Q: What surface of the target does the binder cover?

A: A mostly helical face of a peptidase, where leucines and other hydrophobic side chains lie among charged ones. The binder, an 82-residue miniprotein, meets it with its first and third helices and a loop. Every structure and binding outcome here is a computed prediction, not a measurement.

Q: The target sequence is: MWLNESENELRRDLQSVASDLRWSAVELLRIAEQLRLAGNDVDAHAALRLCDLFQGDEQRLAGYAEEVKAKAISRKPHDPPENDKPRRTGA

The binder starts as: SLRKRVLEEIIESMLEGAKEFSPEIVRVVQRPVRRIIRRLADDDDDDDDDDDDDDDDDIDELFREVRMAFRAFIDALKAKRS

The predicted pose of the binder on its target:
């Protein structure tokens, strides 16, 4: 792989946070239902709106991870001092 | 930079959504969100930083801070509904 360790770590972090955002959107759906059943329609609607915003952010982070990959393919000469075998990228 | 742009967008989403909640719920999120905004502003103050990619581990920590702030917000919403 042509990503250096720093770029690969950033890409993985972006994907991890995107997964967390999706999980949070599911929690917001549950909370919105509970708020609606309790008669709090204003906060239920707000929770659904935030859920939608987080889903958009998740898609954006996935796109940012692709940008990191694309920039590394074009050029990235920064090598960390530990240039051992790349098999440690899986840890 | 990309990491700052990502965190700003997530923070903006939290602030945008929180405005639509009732004021009691908004107050619960204000402290964690303000703390994250300060962390982002401190990154912006490095104007003599010629060294690129100095603390990439900070972006992982900032992402974790955002998740914790969101978790506190969710917990407060669950508590307030009772």
């Amino acid at each position: 792989m042509w990503l250096n360790e720093s770029e690969n770590e950033l890409r993985r972090d972006l994907q991890s946070v995107a997964s967390d955002l999706r999980w949070s959107a599911v929690e917001l759906l549950r909370i919105a239902e509970q708020l609606r059943l309790a008669g709090n329609d204003v906060d239920a609607h707000a929770a659904l709106r935030l859920c939608d915003l987080f889903q958009g952010d998740e898609q954006r982070l996935a796109g940012y991870a692709e940008e990191v990959k694309a920039k590394a393919i074009s050029r990235k000469p920064h090598d960390p001092p530990e240039n051992d075998k790349p098999r440690r990228t899986g840890a | 930079s990309l990491r700052k742009r990502v965190l700003e967008e997530i923070i903006e989403s939290m602030l945008e959504g929180a405005k639509e909640f009732s004021p009691e719920i908004v107050r619960v999120v204000q402290r964690p969100v303000r703390r994250i905004i300060r962390r982002l502003a401190d990154d912006d103050d490095d104007d003599d930083d010629d060294d690129d990619d100095d603390d990439d581990d900070d972006i992982d920590e900032l992402f974790r801070e955002v998740r914790m702030a969101f978790r506190a917000f969710i917990d407060a919403l669950k508590a307030k509904r009772s």

Each step edits the working design, the best so far. Which is predicted to bind more tightly, the start or its S22N variant?

A: The start. Binder S22, in the loop, hydrogen-bonds to target D43, including through the backbone. Asparagine may fit that arrangement poorly, but the variant has no reliable pose to inspect.

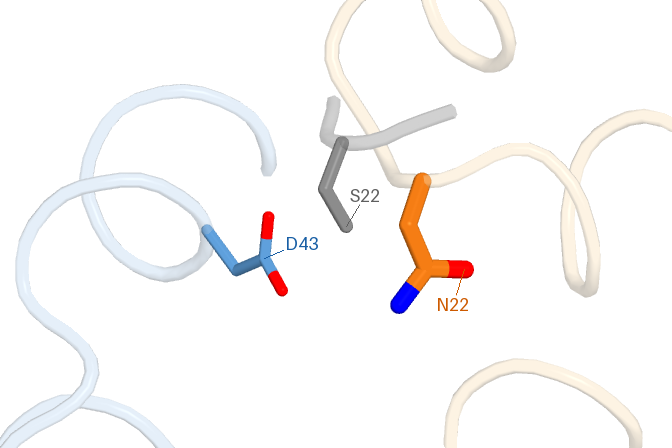
S22N beside target D43, with the old side chain gray, the new one orange and target residues blue. In every panel, a dashed line is a polar contact in that particular model; the text counts only contacts that most of the models share.

Q: What happens to predicted binding with F70R/L77R?

A: It falls steeply. On the third helix, binder F70 rests against target F54, and binder L77 against target I31. No dependable pose emerges, plausibly because both edits put charge against hydrophobic partners.

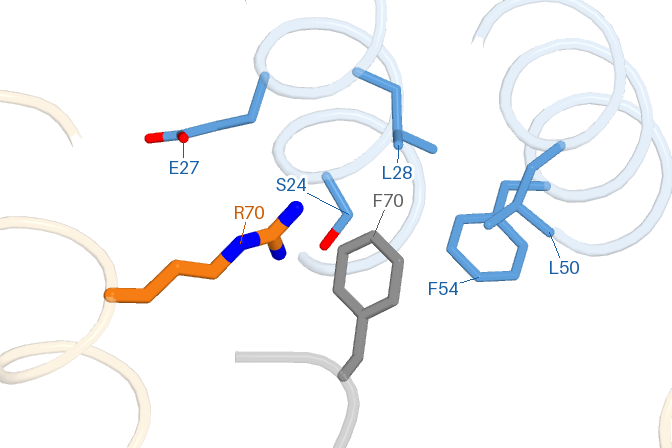
F70R, overlaid on the earlier pose, with target L28, L50 and F54.

Q: Is G17N/F73R deleterious in the model?

A: Yes, severely. Binder G17, on the first helix, just grazes target A46, L50 and L53, while binder F73 leans on target L50. Larger or more polar residues may disrupt this patch, though the placement becomes uncertain and neither edit can be singled out.

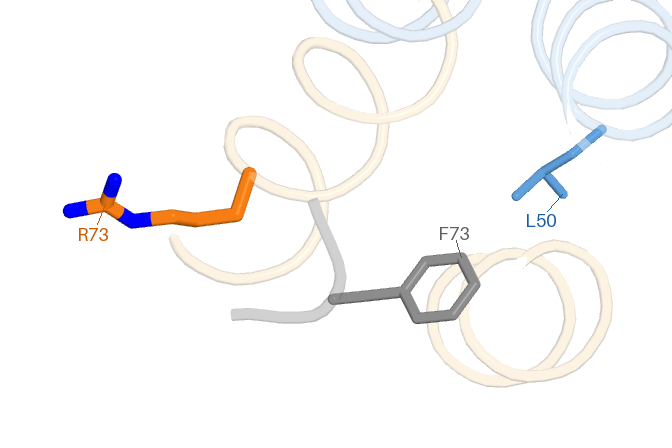
F73R, overlaid on the earlier pose, with target L50.

Q: Compare E9D/F21H with the working design: which is expected to bind better?

A: The working design, by far. Binder E9 forms a salt bridge with target R60 and a hydrogen bond with target Y64. Binder F21, in the loop, covers target D43, A46, A47 and L50. Aspartate shortens the reach and histidine adds polarity; either might explain why no convincing pose remains.

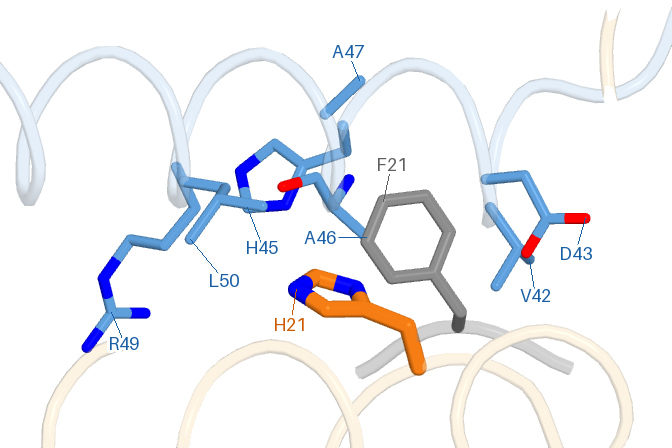
F21H, overlaid on the earlier pose, with target D43, A46, A47 and L50.

Q: What does D53N do to binding?

A: It likely stays put. This binder loop position makes no lasting target contact as either residue, so the edit is dropped.

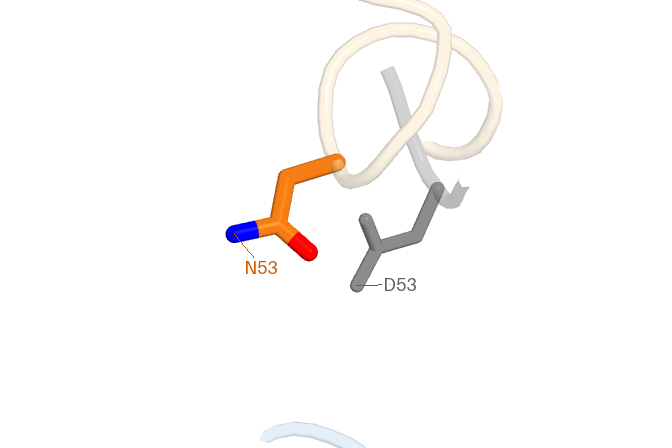
D53N, with the old binder overlaid on the new pose and no target residue near enough to draw.

Q: Is L2V predicted to be harmful?

A: No, it is neutral. Binder L2 touches target L10 and Y64. The shorter valine gives up both, suggesting that these contacts contribute little. Leucine stays.

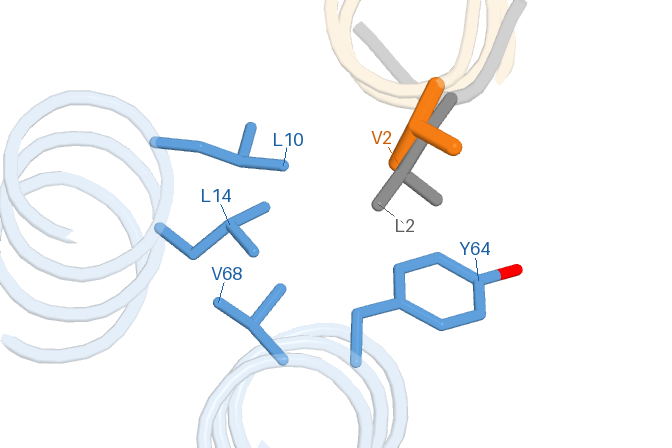
L2V with target L10, L14, Y64 and V68.

Q: Which has the stronger predicted binding, E9I/F70I or the working design?

A: The variant, by a wide margin, and it becomes the working design. Binder I9 trades glutamate's polar bonds for packing against target D57, R60 and Y64, and removes a negative charge near that aspartate. Binder I70 keeps target F54 and adds target L21. Binder E16 also gains a salt bridge to target R49. Less repulsion and better hydrophobic fit are plausible causes, but the two edits cannot be separated.

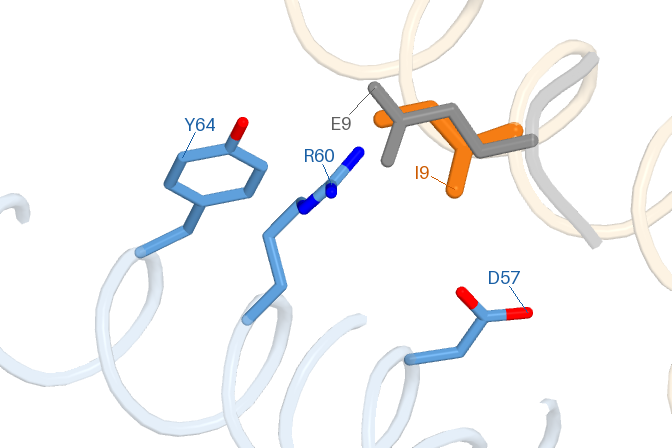
E9I with target D57, R60 and Y64.

Q: What happens with F21I?

A: Predicted binding drops sharply, leaving no trustworthy pose. Isoleucine is hydrophobic too, but shorter and branched near the backbone, so it may not reach the patch around target A46 and L50 as phenylalanine does.

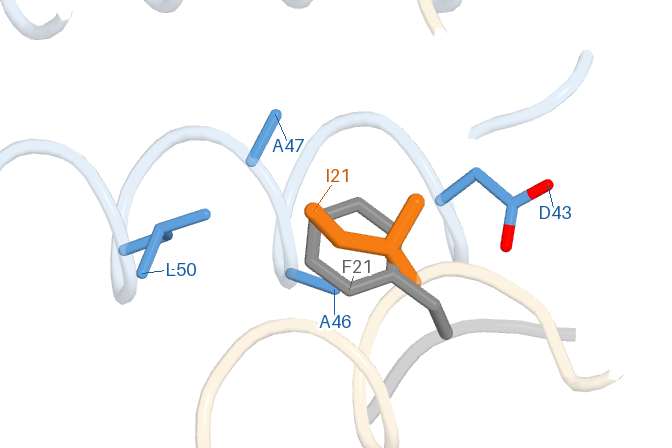
F21I with target D43, A46, A47 and L50.

Q: Is F21D/R81Y deleterious?

A: Yes, the prediction worsens. Binder D21 abandons phenylalanine's patch and only brushes target V42. Near the third helix's end, binder Y81 swaps arginine's hydrogen bond to target Q34 for one to target D43, and lies against target I31 and L35. The lost loop packing may outweigh those contacts.

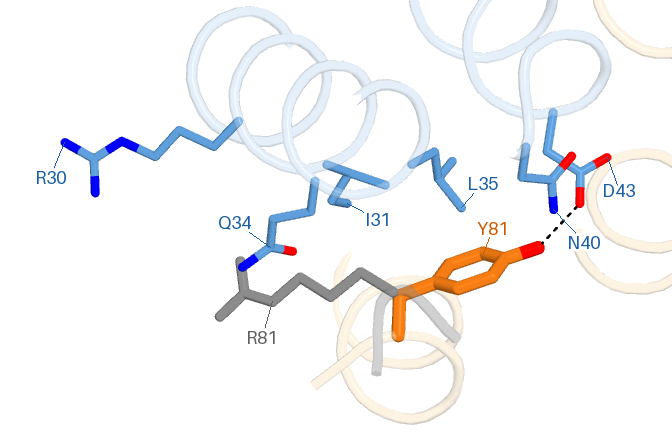
R81Y with target I31, Q34, L35 and D43.

Q: Between R3S/F21I and the working design, which does the model favor?

A: The working design, overwhelmingly. Binder S3 loses arginine's salt bridge to target D13, and binder I21 retains only target A46. F21I alone already causes a large predicted loss, so the cost of R3S is unclear.

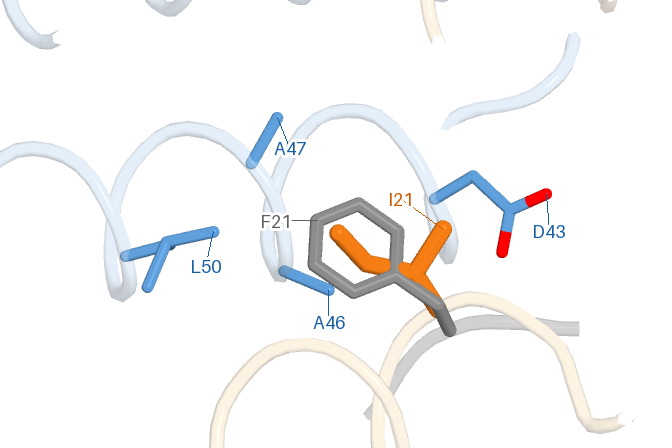
F21I with target D43, A46, A47 and L50.

Q: What becomes of binding with G17E?

A: It likely goes down. Where glycine hardly touches, binder E17 meets target L50 and L53 and forms a salt bridge with target R49. But binder E16 loses its hold on target R49 and L53, so the newcomer seems to displace its neighbor.

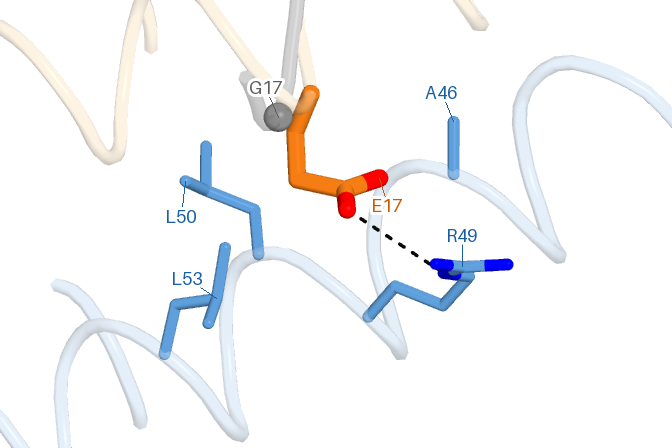
G17E with target A46, R49, L50 and L53.

Q: Does K78R/R81A harm predicted binding?

A: No, it helps, and both edits are kept. Binder R78 stays against target I31, though here without lysine's salt bridge to target E27. Binder A81 keeps target L35 and loses target Q34. These contacts don't explain the gain.

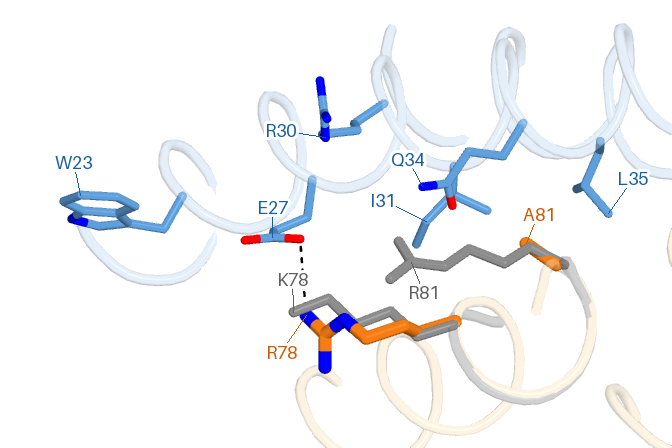
K78R/R81A with target E27, I31, Q34 and L35.

Q: Which is expected to hold the target better, L2I/F63I or the working design?

A: Neither; they look equivalent, so nothing changes. Binder I2 shifts from target Y64 to L10 and L14. On the third helix, binder I63 loses phenylalanine's contact with target D13 and scarcely reaches target V17. The effects may be small or may cancel.

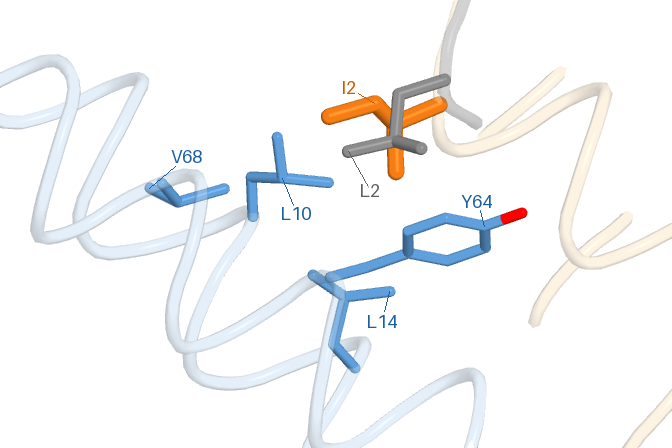
L2I with target L10, L14, Y64 and V68.

Q: What happens to binding with F21M?

A: It likely goes up, and the edit is carried forward. Binder M21 keeps target A46 and L50 while letting go of target D43 and A47. Its long, flexible, nonpolar chain may settle more comfortably than the ring and reach where isoleucine cannot.

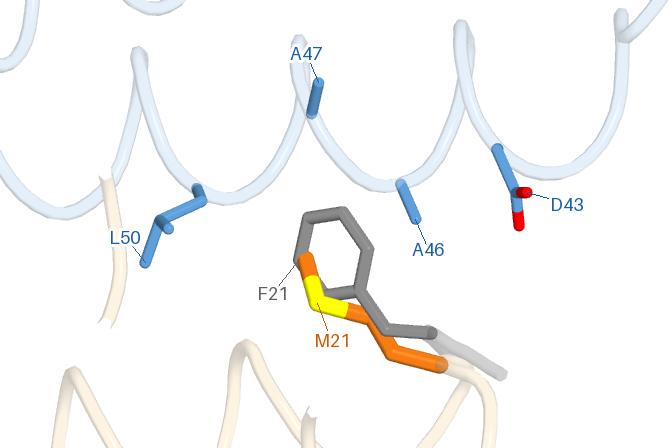
F21M with target D43, A46, A47 and L50.

Q: Is I74A/A81L deleterious?

A: Yes, the predicted loss is large. Binder I74 sits against target S24 and L28, whereas alanine only skims the surface. Binder L81 adds target Q34 to its contact with L35, and binder E20 loses its salt bridge to target R49. A gap in the third helix's packing is a plausible cause, though I74A is not isolated.

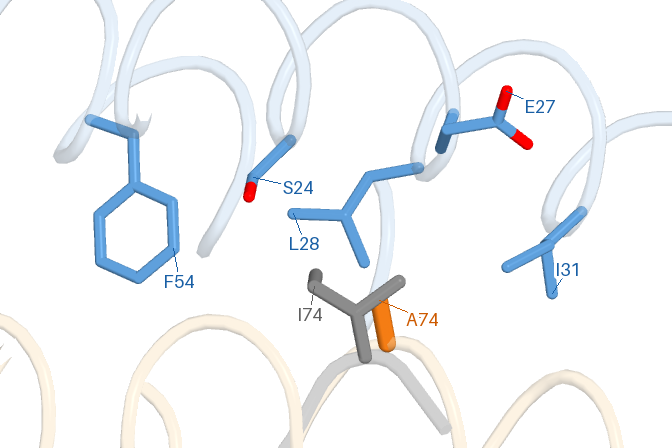
I74A with target S24, L28 and I31.

Q: Compare V6W/E20T with the working design: which is predicted to bind more tightly?

A: The working design. Binder W6 keeps valine's partners, target L14, L61 and Y64, and adds target R60, but binder I9 loses target Y64. In the loop, binder T20 gives up the salt bridge to target R49. Crowding, the missing charge or both could be responsible.

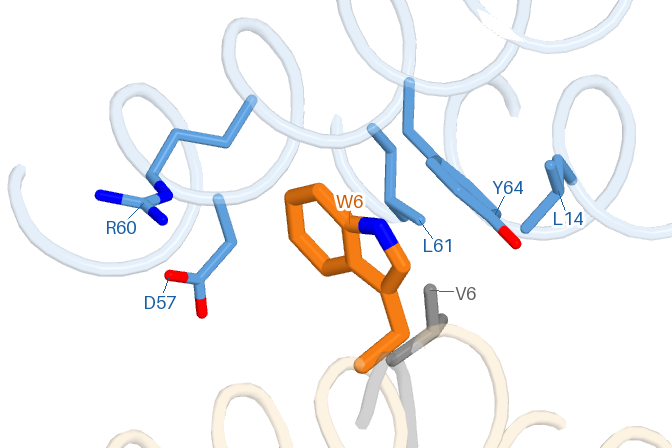
V6W with target L14, R60, L61 and Y64.

Q: What does R5A do to predicted binding?

A: Essentially nothing. Binder R5, on the first helix, only glances off target Y64, and alanine makes no consistent contact. Arginine stays.

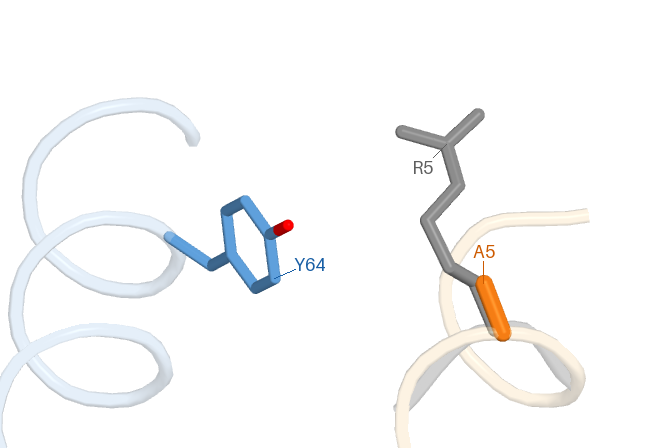
R5A with target Y64.

Q: Is L2Q/M21E harmful in the model?

A: Yes, greatly. Binder Q2 leaves target Y64, and binder E21 replaces packing on target A46 and L50 with a negative charge near target D43. Since position 2 tolerates earlier edits, M21E is the likelier cause, though neither is isolated.

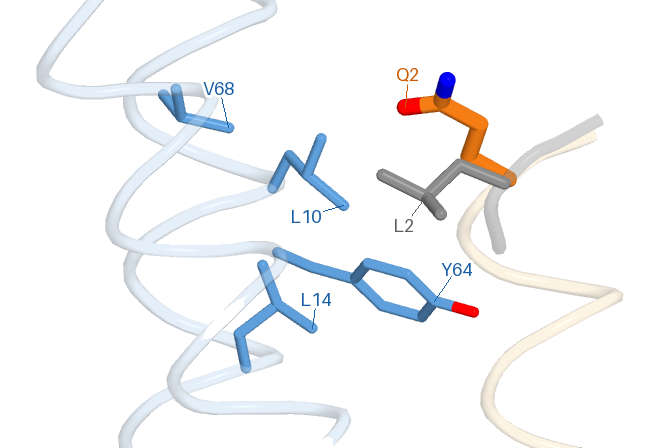
L2Q with target L10, L14, Y64 and V68.

Q: Which design is best overall?

A: The one carrying E9I/F21M/F70I/K78R/R81A. It has a confidently modeled interface and is predicted to bind far better than the start.

Its sequence is: SLRKRVLEIIIESMLEGAKEMSPEIVRVVQRPVRRIIRRLADDDDDDDDDDDDDDDDDIDELFREVRMAIRAFIDALRAKAS

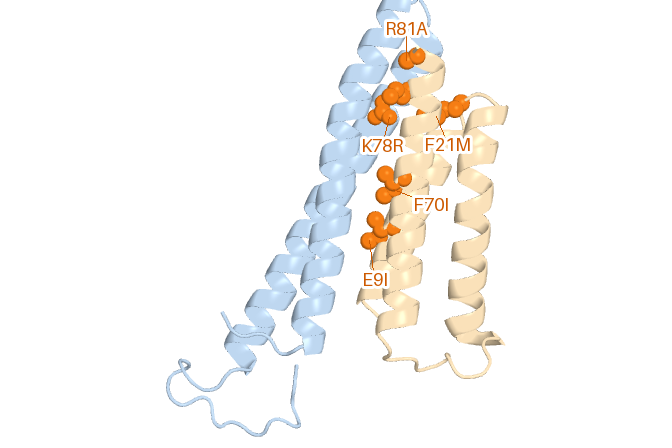
The whole final complex, target pale blue and binder pale orange, with side chains that differ from the start as orange spheres.

Q: What does this target want from a binder?

A: The predictions favor hydrophobic side chains of the right shape. Binder position 21 needs a long nonpolar one against target A46 and L50: methionine does best, then phenylalanine, while isoleucine and the variants with polar or acidic residues there fare worse. Isoleucines at binder 9 and 70 are favored as a pair, facing target R60 and Y64, and target L21 and F54, respectively. Binder V6, F73, I74 and L77 extend the hydrophobic contact, though their edits all come paired with others.

Around this core, the favored model has salt bridges from binder E16 and E20 to target R49, binder R67 to target D20, and binder K80 to target D43; binder R78 also reaches target E27 there. The predictions prefer R78 with A81, glycine at 17 and serine at 22, while binder positions 2, 5 and 53 look tolerant. They argue against charge on the hydrophobic patches, acidic side chains close to target D43, and new contacts that come at a neighbor's expense.